Engineer: The target is the probable N-acetyltransferase Rv2775 from Mycobacterium tuberculosis.

Target sequence: MKPSNIRIRAAKPIDFPKVAAMHYPVWRQSWTGILDPYLLDMIGSPKLWVEESYPQSLKRGGWSMWIAESGGQPIGMTMFGPDIAHPDRIQIDALYVAENSQRHGIGGRLLNRALHSHPSADMILWCAEKNSKARGFYEKKDFHIDGRTFTWKPLSGVNVPHVGYRLYRSAPPG

Starting binder: GVSKEAFDEFVEILQFFFSINGTFSESQFELFVEKFFRNQEAKGVDVSDPKLLEAAKEVYDKTKKLYQ

The predicted pose of the binder on its target:
Amino acid sequence: MKPSNIRIRAAKPIDFPKVAAMHYPVWRQSWTGILDPYLLDMIGSPKLWVEESYPQSLKRGGWSMWIAESGGQPIGMTMFGPDIAHPDRIQIDALYVAENSQRHGIGGRLLNRALHSHPSADMILWCAEKNSKARGFYEKKDFHIDGRTFTWKPLSGVNVPHVGYRLYRSAPPG
Amino acid sequence: GVSKEAFDEFVEILQFFFSINGTFSESQFELFVEKFFRNQEAKGVDVSDPKLLEAAKEVYDKTKKLYQ
């Protein structure tokens, strides 16, 4: 059993290849039933993520990647930082746990890392409307639909509705 | 050659790739093209014409400017 041996730590660039190797199949599975598998195969690129996307994302001020690892292997990751439109709020861009490591509380531990990194900030994120697994996870963690919506239209005839979630943490403004 | 339909598909998927991944280097674009051509070859589409790669590069350069 891997959960008793799990460490949560900040990622370093040397971690990125193993993170992407874990991230890609979980990311692809999360779109099952939402996007065409051919499209997922074409747009998903672990090599691009390692070499360009992760570094670029982490250059944004205040952005962090944290990993859960067992025996030196990443089994989960999260990426979060200040929302550009509302920098007092923290956007969660990614929270992924390897399929064979799910149901061991790893997602909650990664989420807690984000919460503890920003103890007074509201957290926000987007879920595809049809991603009921992710939606259920965040609702169980006291996130609520916050009224934001948009429909992502990446291709002609492809429409992917999204709903916004927010965890309210701030005391009334002083 | 390459059918107009296959090239129109390339352009749409490349734009989608940009919308998901943001801007990316020419070396990553070459990997994207290699993957797309491999998929077209699996469908029996001939992608060996060097003018196809030239046209693909022009689309990449134009699209990249929108993300700078």

Analyst: Every structure and effect on binding here is a prediction model's estimate, presumably sensible but not measured.

Engineer: What happens if we change the binder's phenylalanine 32 to tyrosine?

Analyst: Phe32, in helix 2, rests against the target's Met42. The mutant is less likely to bind, by the model, so the starting design remains our reference. No reliable placement emerges, though the added hydroxyl may be costly to bury beside methionine.

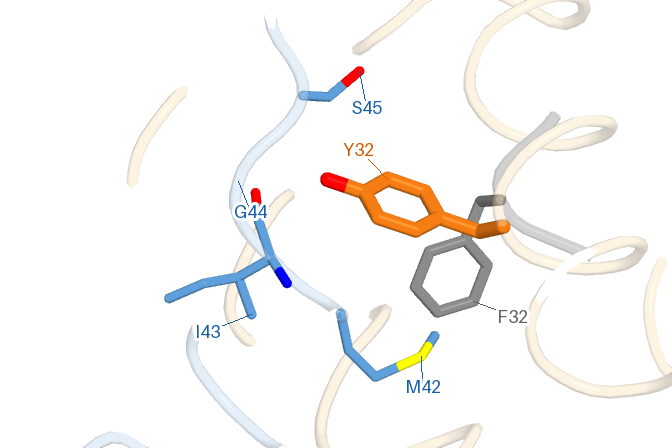
Phenylalanine 32 to tyrosine, overlaid on the reference pose, with the old side chain gray, the new one orange, and target Met42, Ile43, Gly44 and Ser45 blue. In every panel, a dashed line is a polar contact in that particular model; the text counts only contacts that most of the models share.

Engineer: What about isoleucine 13 to tyrosine together with glutamine 28 to phenylalanine?

Analyst: Ile13, in helix 1, touches target Tyr38, Leu39 and Met42. Gln28, in helix 2, lies against target Leu48 and Glu52 and hydrogen-bonds to Glu51 and the Leu48 backbone. The pair is predicted to destabilize the complex and is dropped. Its pose is uncertain; crowding or lost hydrogen bonds could be responsible, and neither change can be singled out.

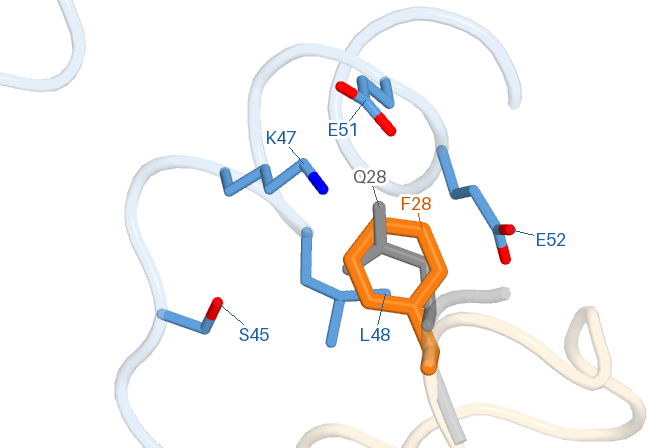
Glutamine 28 to phenylalanine, with target Lys47, Leu48, Glu51 and Glu52.

Engineer: And glutamine 28 to asparagine alone?

Analyst: This shortens the side chain that meets target Leu48, Glu51 and Glu52. By the model, the mutant is far more likely to bind, and it becomes the reference. Asn28 touches Leu48 and hydrogen-bonds to both glutamates, suggesting that the shorter amide fits better. Binder Glu12 and Ser27 also gain hydrogen bonds to target Ser156 and Lys47, respectively, although binder Phe16 and Phe17 lose some packing.

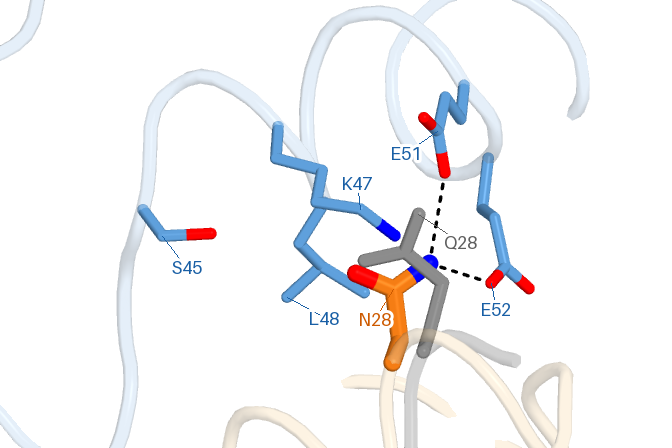
Glutamine 28 to asparagine, with target Lys47, Leu48, Glu51 and Glu52.

Engineer: How does phenylalanine 16 to asparagine fare?

Analyst: Phe16 reaches from helix 1 to the target's Ile43, Trp152 and Pro154. The change is predicted to destabilize the complex severely, so Phe16 stays. The model cannot place this mutant with confidence. A small polar amide is probably a poor cover for that hydrophobic patch.

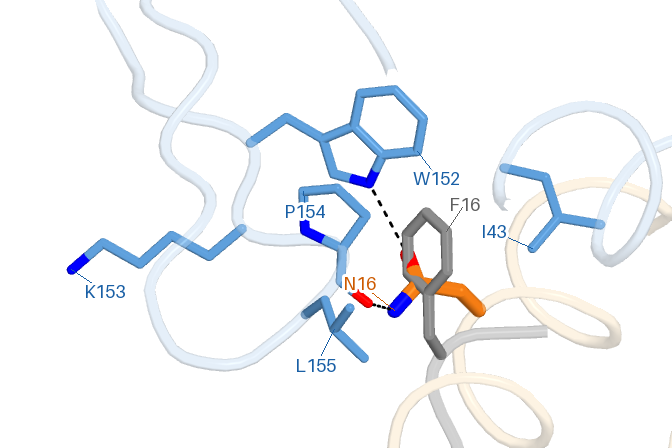
Phenylalanine 16 to asparagine, near target Ile43, Trp152, Pro154 and Leu155.

Engineer: Suppose we change asparagine 39 to histidine.

Analyst: Asn39, in helix 2, leans on target Tyr38. The model makes binding more likely, and His39 is carried forward. It touches the same tyrosine, so the contacts alone don't explain the gain, though its ring may pack better against an aromatic neighbor.

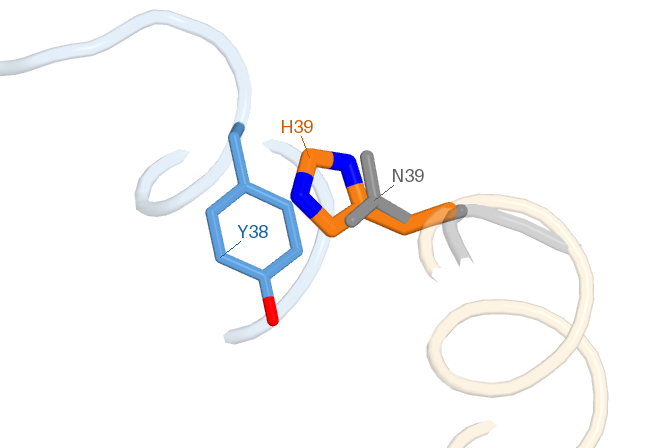
Asparagine 39 to histidine, beside target Tyr38.

Engineer: What does lysine 35 to leucine do?

Analyst: From helix 2, Lys35 hydrogen-bonds to the backbone of target Asp41 and Gly44 and lies along Asp41 and Met42. The mutant is much less likely to bind, by the model, and is set aside. It has no dependable pose, but leucine's side chain cannot donate hydrogen bonds to backbone carbonyls, which may explain the loss.

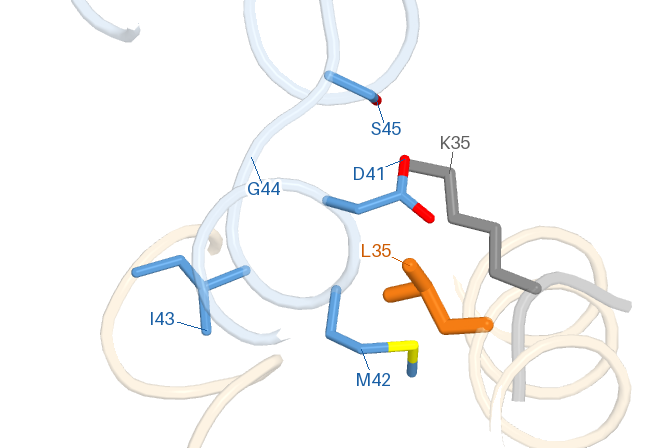
Lysine 35 to leucine, overlaid on the reference pose, with target Asp41, Met42 and Gly44.

Engineer: How about glutamate 9 to leucine?

Analyst: Glu9, in helix 1, hydrogen-bonds to target Tyr38. Leucine is predicted to stabilize the complex and joins the reference. It packs against Tyr38, so nonpolar contact may be worth more here than the hydrogen bond. Elsewhere, binder Asn21 gains contacts with target Glu52, Ser53 and Gln56, while binder Ile13, Phe17 and Ile20 give up some packing.

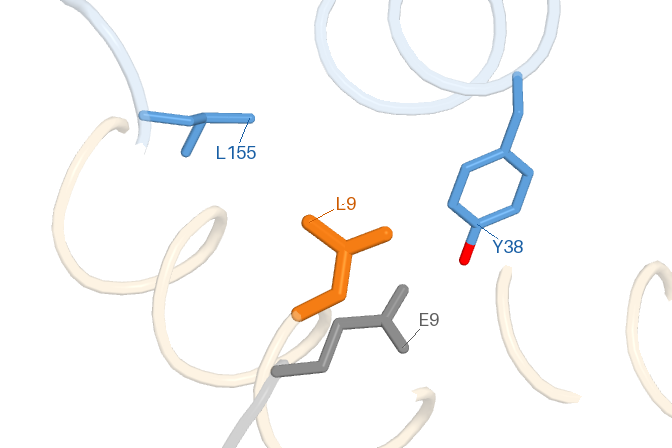
Glutamate 9 to leucine, with target Tyr38 and Leu155.

Engineer: And phenylalanine 24 to tryptophan?

Analyst: Phe24 sits in the loop between helices 1 and 2, against target Leu48. A large destabilization is predicted, so the reference stands. Trp24 only grazes Leu48, binder Ser25 loses a hydrogen bond to target Glu52, and binder Asn21 loses its packing with target Glu52 and Gln56. The bigger ring probably disturbs the loop's fit.

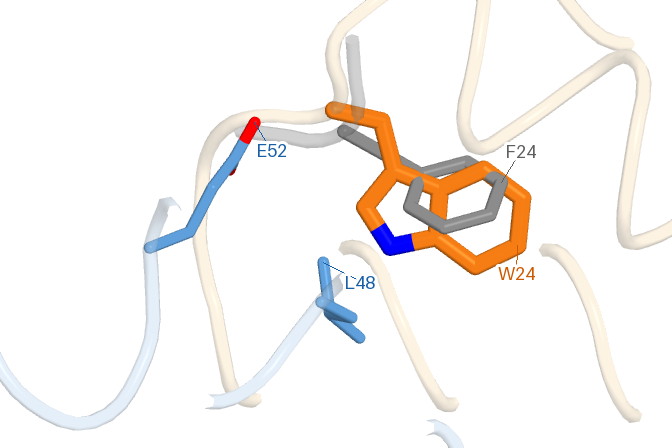
Phenylalanine 24 to tryptophan, with target Leu48 and Glu52.

Engineer: What comes of phenylalanine 16 to alanine?

Analyst: The ring still covers target Ile43, Trp152 and Pro154 in the reference. Without it, the design is less likely to bind, by the model, and we keep phenylalanine. Ala16 reaches only Pro154, and other contacts along helix 1 rearrange. Together with the asparagine mutant, this suggests that the patch needs both bulk and nonpolar character.

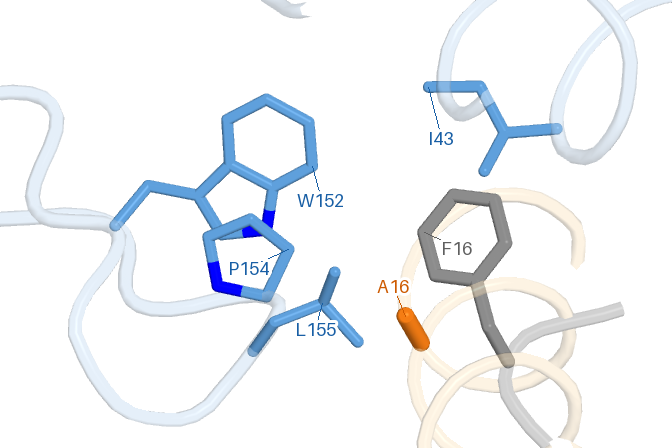
Phenylalanine 16 to alanine, near target Ile43, Trp152, Pro154 and Leu155.

Engineer: What if we combine phenylalanine 17 to leucine with phenylalanine 32 to leucine?

Analyst: Phe17, in helix 1, touches target Ile43 and Leu48, while Phe32 meets target Met42. Together the changes are predicted to stabilize the complex, and both enter the reference. Leu17 retains Ile43 and Leu32 retains Met42, with no contacts gained. Smaller hydrophobic side chains may settle more comfortably, but neither can be credited separately.

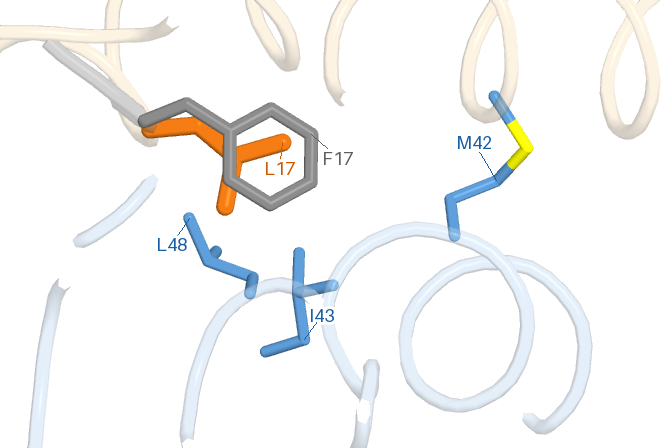
Phenylalanine 17 to leucine, with target Met42, Ile43 and Leu48.

Engineer: How does asparagine 21 to threonine compare?

Analyst: Asn21, in helix 1, hydrogen-bonds to target Ser53 and touches Gln56. Predicted stability is about the same, so asparagine stays. Thr21 meets target Leu48 and Glu52 and bonds through its backbone to Gln56. Those gains may be offset by hydrogen bonds lost from binder Ser25 and Asn28.

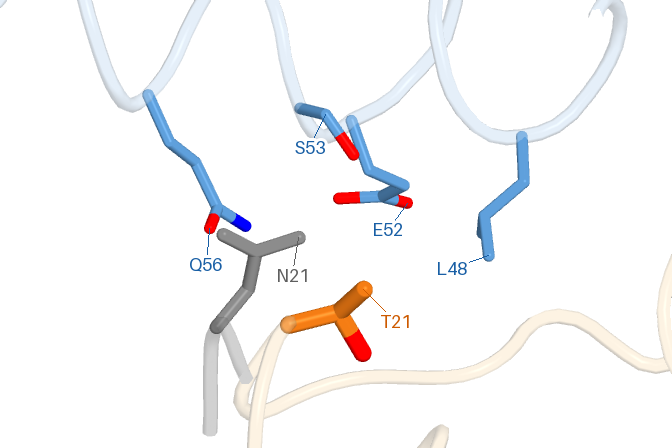
Asparagine 21 to threonine, with target Leu48, Glu52, Ser53 and Gln56.

Engineer: What about phenylalanine 24 to valine?

Analyst: This replaces the loop ring resting on target Leu48. The mutant is about as likely to bind, by the model, and the reference is unchanged. Val24 makes no lasting contact with the target. The ring's packing therefore seems dispensable, and tryptophan's problem was more plausibly excess bulk.

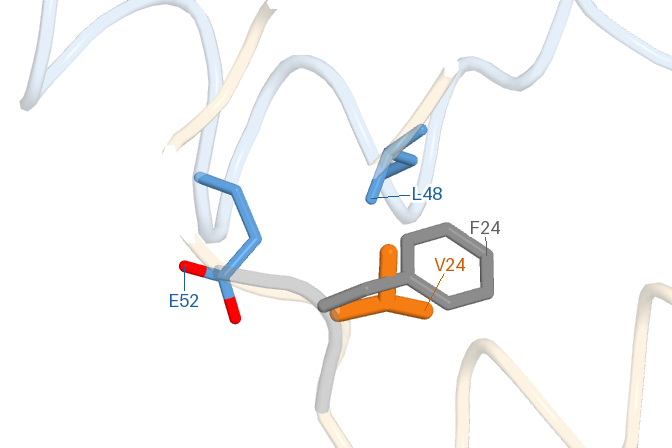
Phenylalanine 24 to valine, with target Leu48 and Glu52.

Engineer: And glutamate 12 to glutamine?

Analyst: Glu12, in helix 1, hydrogen-bonds to the backbone and side chain of target Ser156. The model sees essentially no difference in stability, and Glu12 is retained. Gln12 keeps only the bond to the backbone, which suggests that the negative charge is not essential.

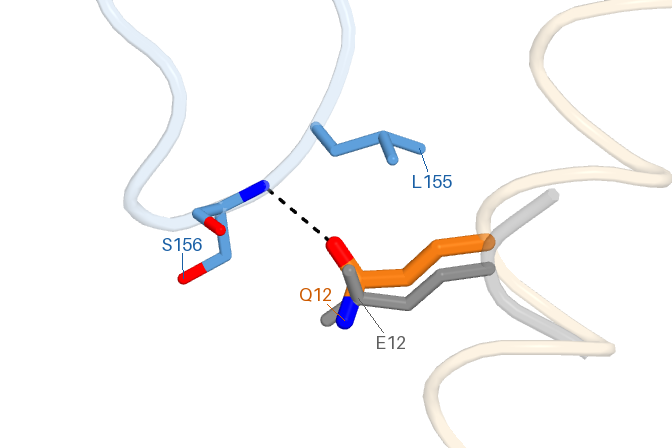
Glutamate 12 to glutamine, beside target Leu155 and Ser156.

Engineer: What happens with isoleucine 13 to phenylalanine?

Analyst: Ile13 now nestles among target Tyr38, Leu39, Met42 and Leu155. Phenylalanine is predicted to destabilize the complex greatly and is not kept. It touches only Met42 and Ile43, while binder Leu17, Asn21 and Thr23 lose contacts. The ring is probably too large for this site, which would also fit the earlier mutant containing Tyr13.

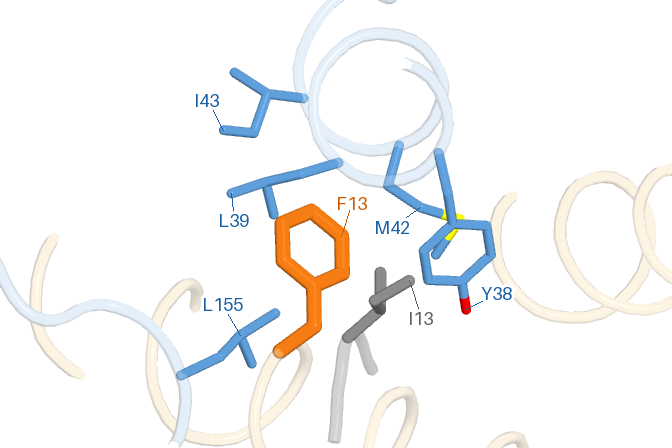
Isoleucine 13 to phenylalanine, among target Tyr38, Leu39, Met42, Ile43 and Leu155.

Engineer: Suppose we change threonine 63 to isoleucine.

Analyst: Thr63 lies in helix 3, without persistent target contact. The modelled likelihood of binding hardly moves, so the reference holds. Ile63 also stays off the interface, which probably explains the result, although binder Asn21 picks up a contact with target Glu52.

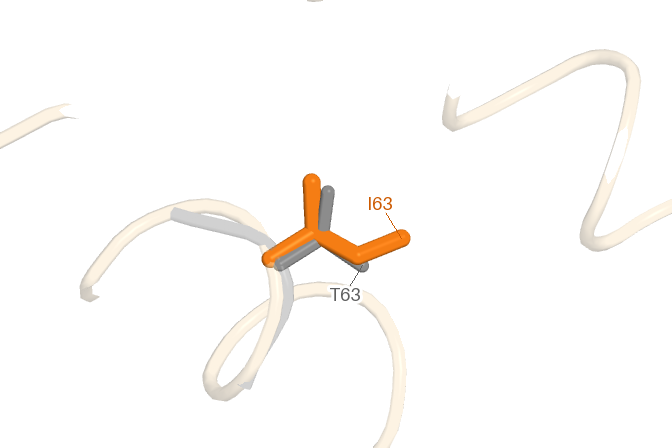
Threonine 63 to isoleucine, with no target residue close enough to show.

Engineer: How about aspartate 61 to glutamate?

Analyst: Asp61, also in helix 3, has no regular partner on the target. The change is predicted to leave stability much as it was, and is not adopted. Glu61 keeps the charge and likewise makes no sustained contact, so little effect would be expected.

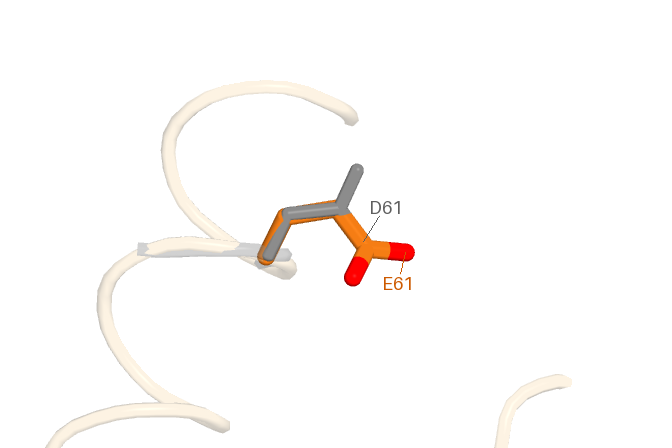
Aspartate 61 to glutamate, with no target residue near enough to draw.

Engineer: What do leucine 31 to glutamate and phenylalanine 36 to tyrosine do together?

Analyst: Both sit in helix 2, where Leu31 lies against target Lys47 and Phe36 just brushes target Tyr38 and Met42. Binding is about equally likely, by the model, and neither is carried forward. Glu31 keeps the Lys47 contact and adds a hydrogen bond to target Ser45, while Tyr36 remains peripheral. Binder Asn28 loses its hold on target Lys47 and the Leu48 backbone, perhaps cancelling any gain.

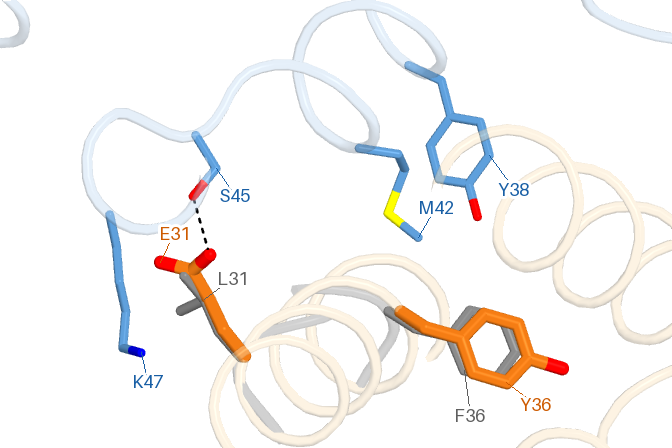
Leucine 31 to glutamate and phenylalanine 36 to tyrosine, with target Tyr38, Met42, Ser45 and Lys47.

Engineer: And leucine 9 to threonine with leucine 17 to aspartate?

Analyst: These helix 1 leucines cover target Tyr38 and Ile43, respectively. The model finds this mutant far less likely to bind, so both stay. Thr9 scarcely reaches Tyr38, Asp17 only skims target Leu48, and contacts shift around the binder's loop. Losing nonpolar packing and placing a charge by a hydrophobic surface are plausible causes, but the two changes cannot be separated.

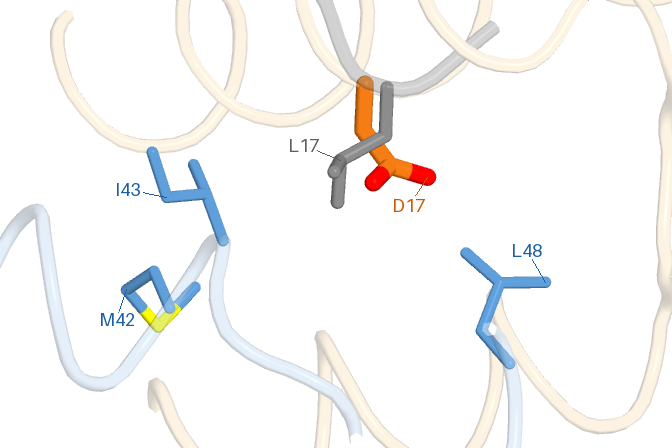
Leucine 17 to aspartate, with target Met42, Ile43 and Leu48.

Engineer: Which design comes out best overall?

Analyst: The current reference, carrying Leu9, Leu17, Asn28, Leu32 and His39. By the model, it is far more likely to bind than the start, and its interface is predicted with confidence.

Its sequence is: GVSKEAFDLFVEILQFLFSINGTFSESNFELLVEKFFRHQEAKGVDVSDPKLLEAAKEVYDKTKKLYQ

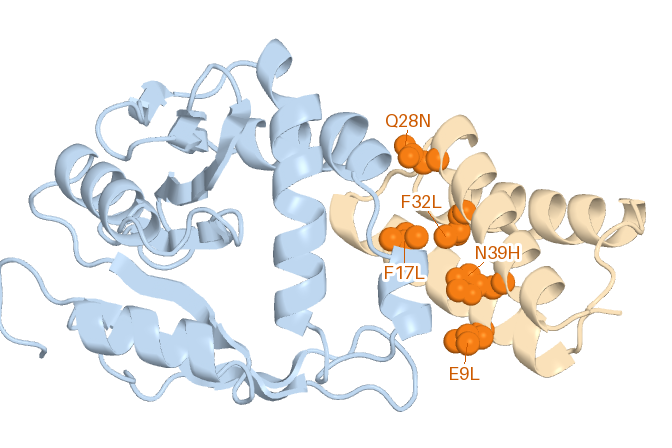
The whole final complex, with the target pale blue, the binder pale orange, and side chains that differ from the start as orange spheres.

Engineer: So what does this target want from a binder?

Analyst: The predictions favor a nonpolar face on helix 1: leucine at 9 against target Tyr38, isoleucine at 13 by target Leu39 and Met42, and a large hydrophobic ring at 16 over target Ile43, Trp152 and Pro154. Leucines at 17 and 32 are favored as a pair, against target Ile43 and Met42.

On helix 2, they favor well-placed polar groups: a short amide at 28 for target Glu51 and Glu52, lysine at 35 for the backbone of target Asp41 and Gly44, and histidine at 39 beside target Tyr38. In the final model, that histidine also hydrogen-bonds to Asp41.

Binder positions 12, 21, 31, 36, 61 and 63 tolerate the changes tried, and 24 accepts valine. The predictions argue against an aromatic ring at 13, a small or polar residue at 16, tryptophan at 24, tyrosine at 32, leucine at 35, and making 9 and 17 polar together.